# Substitutions in a minibinder against kinase-associated protein B

The target is kinase-associated protein B from Bacillales: MIQTGTMVTALYKTGKYIGQVVNIKNDKALVEVHAVLKHPDQGDLHQYKQSDVGFFHQRKALAFQEKTWAPLSTVSAYEGEVPLYDHSLQTALTALEDVLKQRGDEWSARSLMCLESLKKEYVSLR

The starting minibinder is: SLSPHEEKVLQEYFQVHSKYMDAQADPELSDAQKAQKRAEYEAFKRQQRVKMGGNAALFDEFVRYLEAQ

Backbone model:
Amino acid sequence: MIQTGTMVTALYKTGKYIGQVVNIKNDKALVEVHAVLKHPDQGDLHQYKQSDVGFFHQRKALAFQEKTWAPLSTVSAYEGEVPLYDHSLQTALTALEDVLKQRGDEWSARSLMCLESLKKEYVSLR
Amino acid sequence: SLSPHEEKVLQEYFQVHSKYMDAQADPELSDAQKAQKRAEYEAFKRQQRVKMGGNAALFDEFVRYLEAQ
């Protein structure tokens, strides 16, 4: 069912995207990003395990038409409407910010600071 | 704690490392293409290390952490 041209949802490093399969090789699909469904989480993925580096990772959403390889077993056919990329990015950012504000702990506050920094980068690319 | 400069150096390296790992797993890249990207990545690591100045040991620790993933 998944083949070149199929619209899919795909995961990439805690983010979730709508995209189009543009190639398939071995057991992987090359997915071209058309919209953001879930913005990536910020910070250390091993937060409950201390990192001695003390570094809080910023993770950008994949850009419009950026391509990434994903295992075929992890992509799913998508038959819904595809929102405009910029609107989807803003919606996904707002959704993540709302979740973080509700949690209200120190990790969430640091994550919100990362998102504020990323917003400046997204705007400067326009 | 890290200065804004040091934070930026580590963030840039983190992004480049992530893209490098994606390239090494890319089924469409030839061995020669992967070798070229490895050389570019190693050169970039050296550049970022220099930018850390007196905190190069911290950079080396971060590299070990990421490359062990």

Every structure and every effect on binding described here is a computational prediction, not a measurement.

## The binder's helices and loops

What happens if binder Glu7, which grazes target Phe55, changes to Arg, and loop residue Pro27, which rests against target Lys25, Lys28 and Trp69, changes to Lys? The mutant is predicted to bind more weakly and has no reliable placement, so the starting design remains the incumbent. A flexible, positive lysine probably sits badly beside two target lysines, though Arg7 may share the blame.

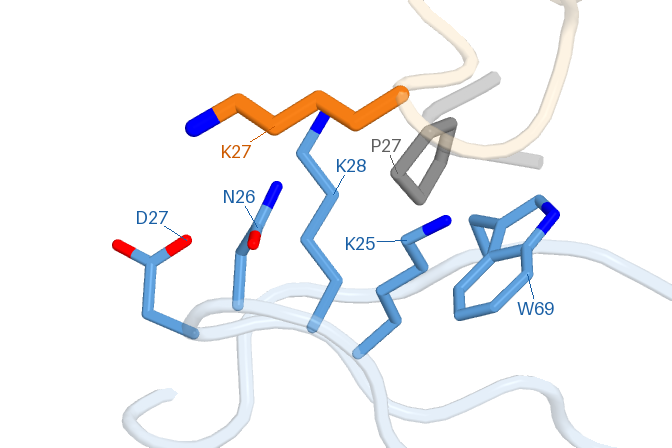
Pro27 to Lys, overlaid on the earlier pose, with the old side chain gray, the new one orange, and target residues including Lys25, Lys28 and Trp69 blue. Dashes in these pictures mark polar contacts in a single prediction; the discussion ignores those that don't recur across predictions.

Does Glu61 to Arg matter, at a helix 3 position with no steady target contact? Predicted binding is much stronger, and this mutant becomes the incumbent. Arg61 only brushes target Asp52 and Val53, so direct contacts explain little. Replacing a negative charge with a positive one near Asp52 plausibly turns repulsion into attraction.

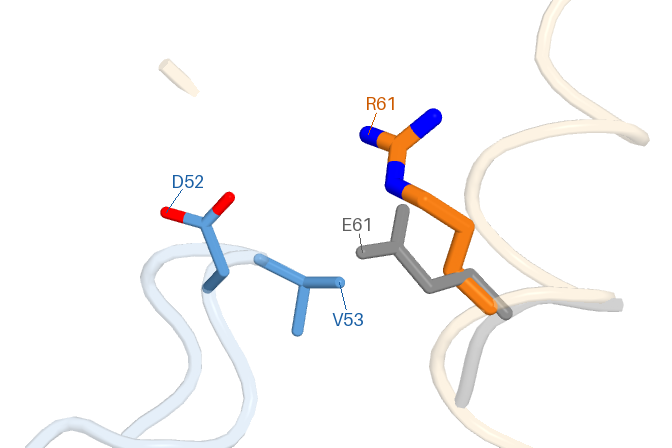
Glu61 to Arg beside target Asp52 and Val53.

In helix 1, Gln11 lies against target Phe55 and Gln58 and hydrogen-bonds to the latter's backbone. How does Gln11 to Ser fare? It is predicted to be deleterious. Serine keeps the Phe55 contact but appears too short to reach Gln58.

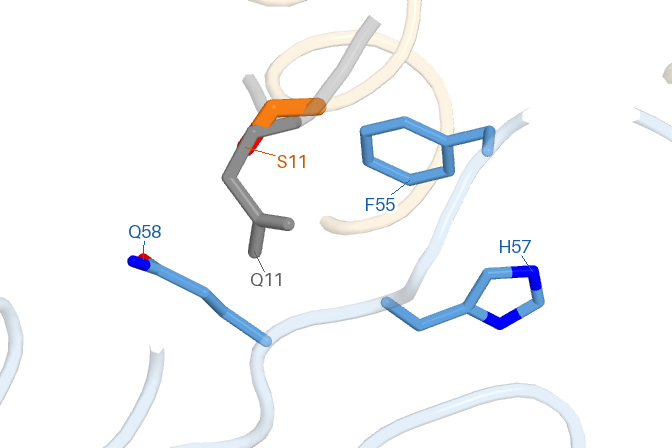
Gln11 to Ser with target Phe55, His57 and Gln58.

Loop residue Glu28 hydrogen-bonds to target Asn23 and leans on Trp69, while Leu58 in helix 3 meets target Val53. What of Glu28 to Tyr with Leu58 to Pro? The pair comes out far behind in the prediction. Tyr28 merely skims the target, and Pro58 has no steady contact. Proline may distort the helix, but that cannot be separated from losing the Asn23 bond.

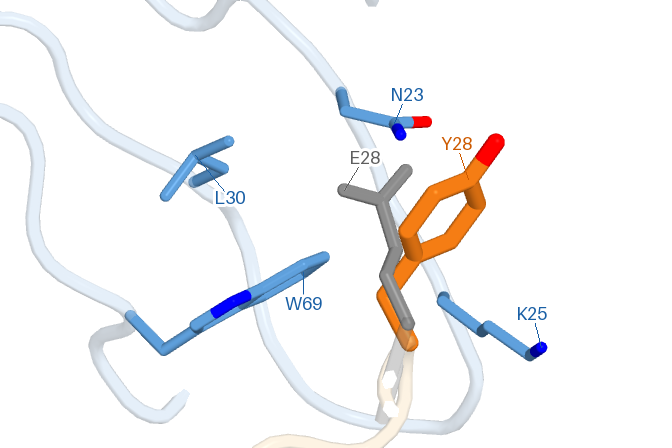
Glu28 to Tyr near target Asn23, Lys25 and Trp69.

Near the binder's N terminus, Leu2 touches target Phe55, and at the end of helix 1, the backbone of Ala25 hydrogen-bonds to target Lys28. What follows from Leu2 to Ile with Ala25 to Glu? The mutant is predicted to bind more tightly, and both substitutions carry forward. Glu25 keeps the backbone bond and adds a salt bridge to Lys28, while Ile2 only grazes Phe55. The charge pair is the likelier cause, although neither substitution is tested alone.

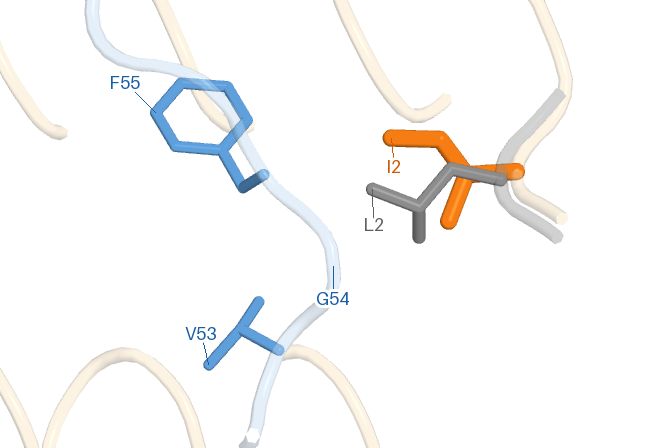
Leu2 to Ile beside target Val53, Gly54 and Phe55.

Binder Gln11 now bonds to the backbones of target Phe56 and Gln58. What does Gln11 to Tyr do? Predicted binding is much weaker. Tyr11 meets target Gln58 and Lys60 and hydrogen-bonds to Glu121, but the pose shifts, both backbone bonds vanish, and binder Leu10 leaves target Phe55. The ring seems too bulky for a site that suits a slender amide.

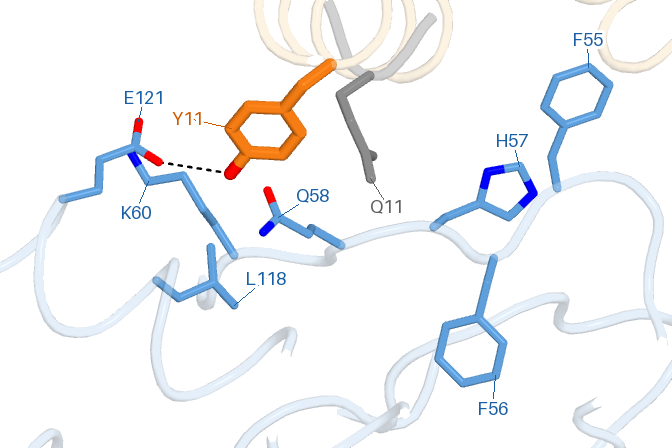
Gln11 to Tyr among target Phe55, Gln58, Lys60 and Glu121.

## Around target Lys28, Trp69 and Asp44

Binder Glu25 pairs with target Lys28, and Tyr65 in helix 3 hydrogen-bonds to target Asp44 and touches Lys49. Where does Glu25 to Arg with Tyr65 to Asp land? It falls far behind in the prediction, with no dependable pose. Each substitution puts like charges together, Arg25 by Lys28 and Asp65 by Asp44, so either could be responsible.

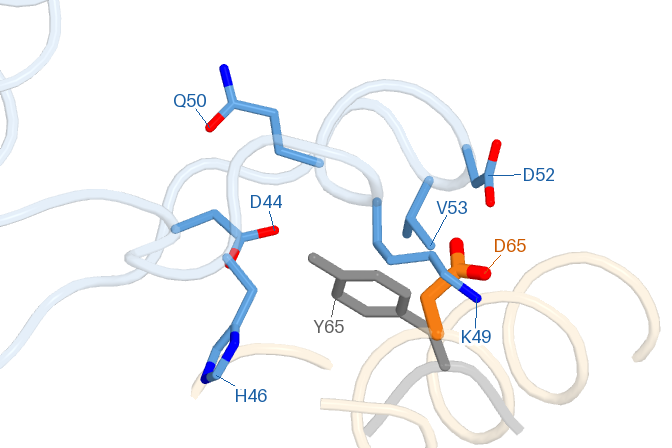
Tyr65 to Asp, overlaid on the earlier pose, near target Asp44, His46 and Lys49.

And Glu28 to Arg alone, where the binder's loop meets target Asn23 and Trp69? This is predicted to be strongly deleterious, and the binder cannot be placed with confidence. A positive side chain is probably unwelcome so near target Lys25 and Lys28.

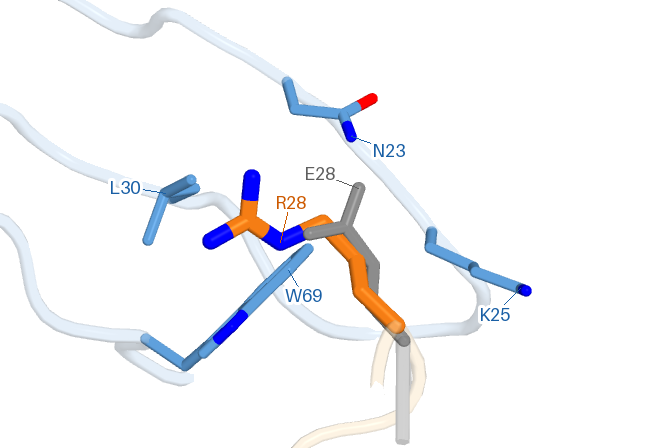
Glu28 to Arg with target Asn23, Lys25, Leu30 and Trp69.

What if Glu28 to Phe comes with Tyr65 to Glu, replacing the hydrogen-bond partners of target Asn23 and Asp44? The combination is predicted to be neutral, and the incumbent stays. Phe28 spreads across a target patch that includes Ile24, Leu30 and Trp69. Meanwhile Glu65 has no steady contact, and binder Glu25 and Asp26 each lose a hydrogen bond. The new packing may offset these losses.

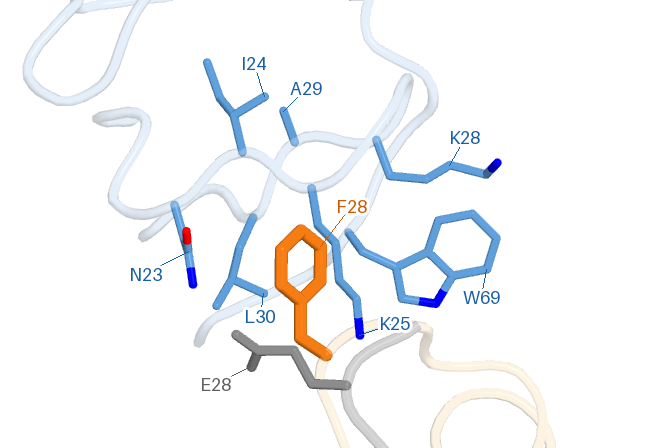
Glu28 to Phe against target Asn23, Ile24, Leu30 and Trp69.

Next to the Glu25 salt bridge, binder Asp26 lies against target Trp69 and hydrogen-bonds to it. Does exchanging the acids, Glu25 to Asp and Asp26 to Glu, change anything? The mutant is predicted to bind far more weakly. Asp25 lacks the bridge to target Lys28, and Glu26 touches Trp69 without the hydrogen bond. Since charge is unchanged, side-chain length likely matters at one or both positions.

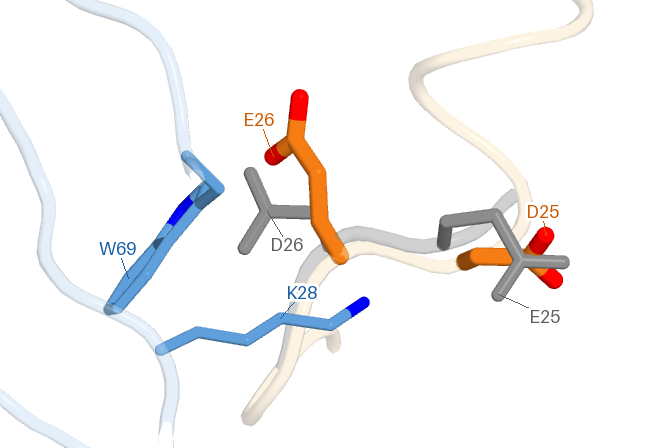
Glu25 to Asp and Asp26 to Glu beside target Lys28 and Trp69.

## Around the target loop from Asp52 to Gln58

Gln15 in helix 1 bonds to the backbone of target Gln58, and binder Leu58 rests on target Val53. How does Gln15 to Asp with Leu58 to Lys compare? It comes out ahead in the prediction and becomes the incumbent. Asp15 only brushes Gln58, and Lys58 only brushes target Asp52 and Val53, so their contacts do not explain the gain. Attraction between Lys58 and Asp52 may help, as may new packing of binder Ile2 and Tyr65 against target Phe55 and Gln47, respectively.

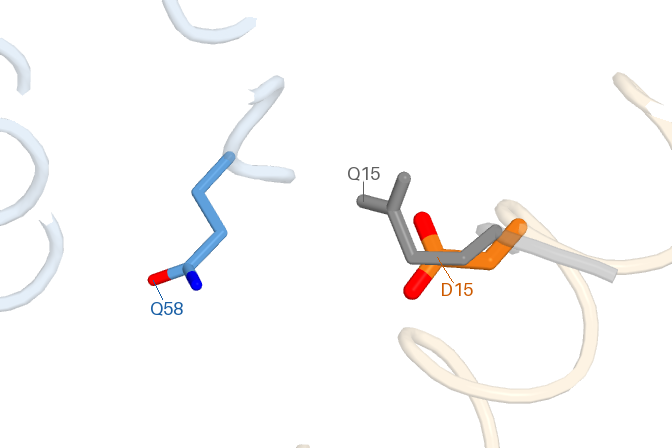
Gln15 to Asp next to target Gln58.

What about Gln11 to Glu, at the contact with target Phe55 and Gln58, together with Glu28 to Arg, at target Asn23 and Trp69? Predicted binding is far weaker, and no trustworthy pose emerges. Glutamate lacks the amide's hydrogen-bond donor, but Arg28 already carries a large penalty alone, so this mutant says little about Glu11.

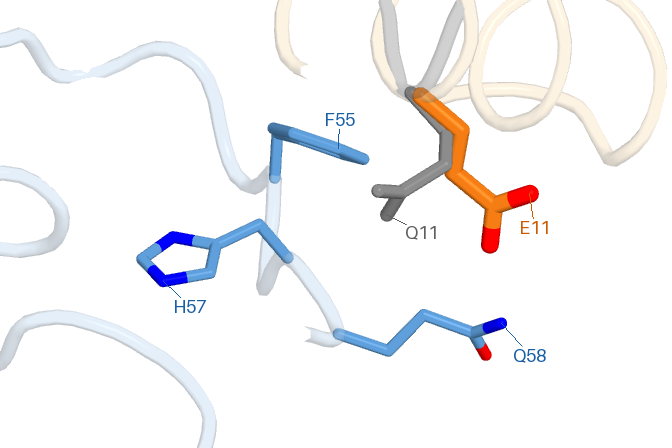
Gln11 to Glu, overlaid on the earlier pose, with target Phe55, His57 and Gln58.

Binder Pro27 now nestles against target Lys25, Asn26, Lys28 and Trp69, while Gln11 still bonds to target Gln58. What comes of Gln11 to Met with Pro27 to Gly? The pair is predicted to be highly deleterious, leaving the pose uncertain. Methionine cannot reproduce the amide's hydrogen bond, and glycine gives up proline's packing surface and rigidity. Either loss might suffice.

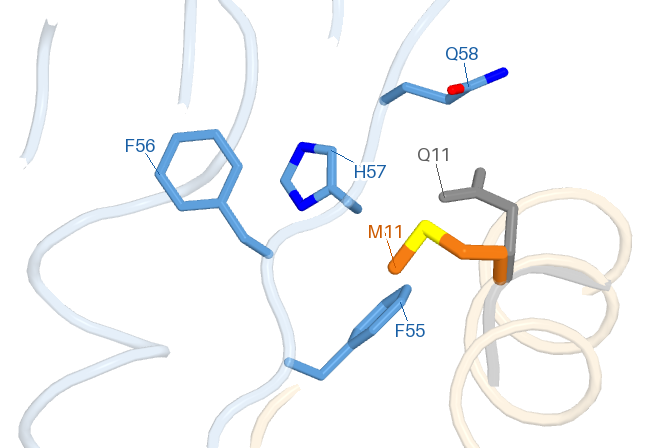
Gln11 to Met, overlaid on the earlier pose, along target Phe55 through Gln58.

## Along helix 3, helix 1 and the N terminus

In helix 3, Val63 has no steady target contact, whereas Tyr65 hydrogen-bonds to target Asp44 and the Gln47 backbone and touches His46. What is the effect of Val63 to Ile with Tyr65 to Arg? Predicted binding is weaker. Ile63 stays out of contact, while Arg65 and binder Arg61 form salt bridges with target Asp44 and Asp52, respectively. These apparently fail to replace tyrosine's His46 packing and backbone bond, though Ile63 could have its own cost.

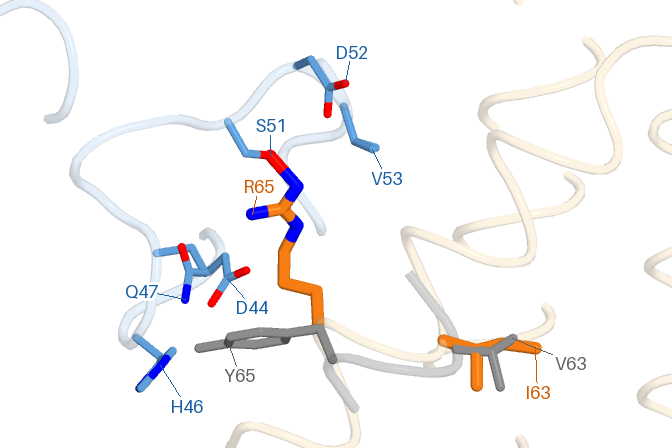
Val63 to Ile and Tyr65 to Arg with target Asp44, His46, Gln47 and Asp52.

Phe14 in helix 1 presses against target His57 and Arg59. How does Phe14 to Asn turn out? It is predicted to bind much more weakly. Asn14 retains His57 but loses Arg59, suggesting that a broad aromatic face spans these side chains better than a small polar group.

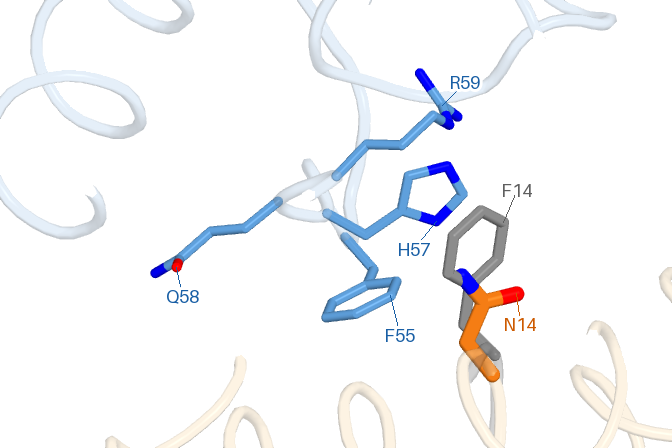
Phe14 to Asn near target His57 and Arg59.

Binder Ile2 contacts target Gly54 and Phe55. Does trimming one carbon, Ile2 to Val, register? The substitution is predicted to be neutral and is not kept. Val2 only skims target Val53 and Gly54, while binder Glu7 settles against Phe55. Packing from position 2 therefore seems minor or easily replaced.

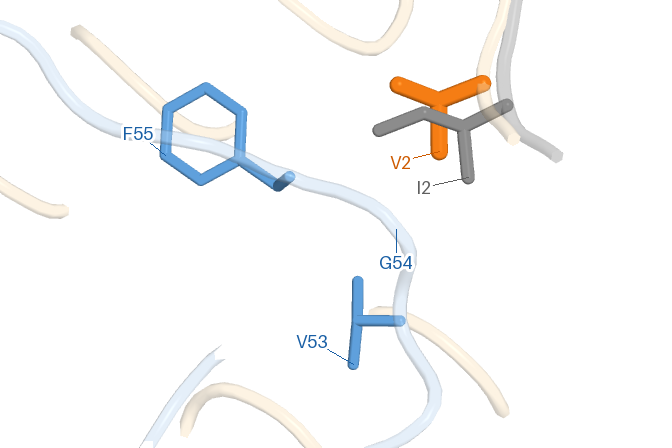
Ile2 to Val beside target Val53, Gly54 and Phe55.

Asp22 in helix 1 sits against target Tyr12 and hydrogen-bonds to it. What does Asp22 to Tyr bring? The mutant comes out far behind in the prediction. Tyr22 abandons Tyr12 for target Thr68 and Trp69, and binder Pro27 loses touch with target Asn26. The ring's packing seems a poor trade for a compact, well-placed hydrogen-bond acceptor.

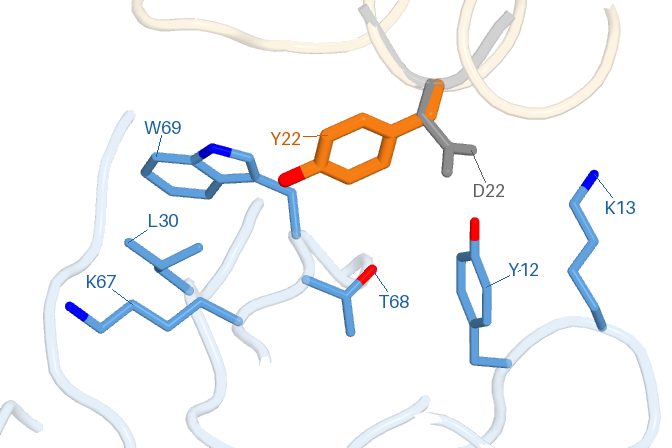
Asp22 to Tyr among target Tyr12, Thr68 and Trp69.

## The whole interface

The best design overall carries Leu2 to Ile, Gln15 to Asp, Ala25 to Glu, Leu58 to Lys and Glu61 to Arg. Its interface is modelled with confidence, and its predicted binding is much stronger than that of the starting design.

Its sequence is: SISPHEEKVLQEYFDVHSKYMDAQEDPELSDAQKAQKRAEYEAFKRQQRVKMGGNAAKFDRFVRYLEAQ

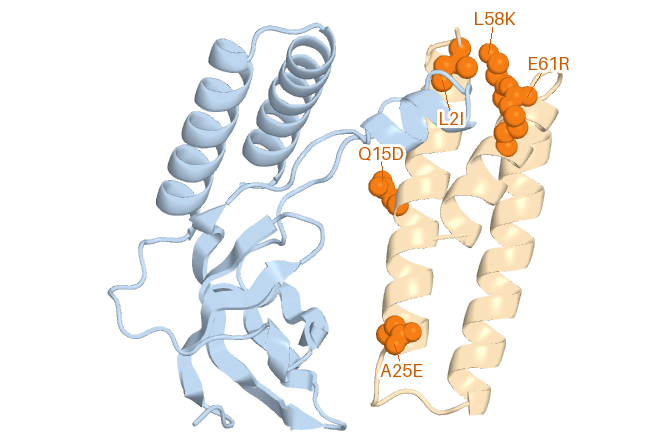
The final complex, with the target pale blue, the binder pale orange, and side chains that differ from the start as orange spheres.

What does this target want from a binder? On helix 1, the predictions favor glutamine at 11 to reach the target backbone, an aromatic ring at 14 against target His57 and Arg59, and a small acceptor at 22 for target Tyr12. Around the following loop they favor Glu25 paired with target Lys28, and Asp26 and Pro27 against target Trp69, although this evidence comes from paired substitutions. Position 28 suits glutamate and may tolerate phenylalanine. On helix 3, they favor positive charge near target Asp52, most clearly Arg61, and probably tyrosine at 65. Binder Leu10 and Phe62 cover target Phe55 but are untested.

The predictions argue against positive charge near target Lys25 and Lys28, bulky rings at binder positions 11 and 22, shorter side chains at 11 and 14, and possibly proline within helix 3.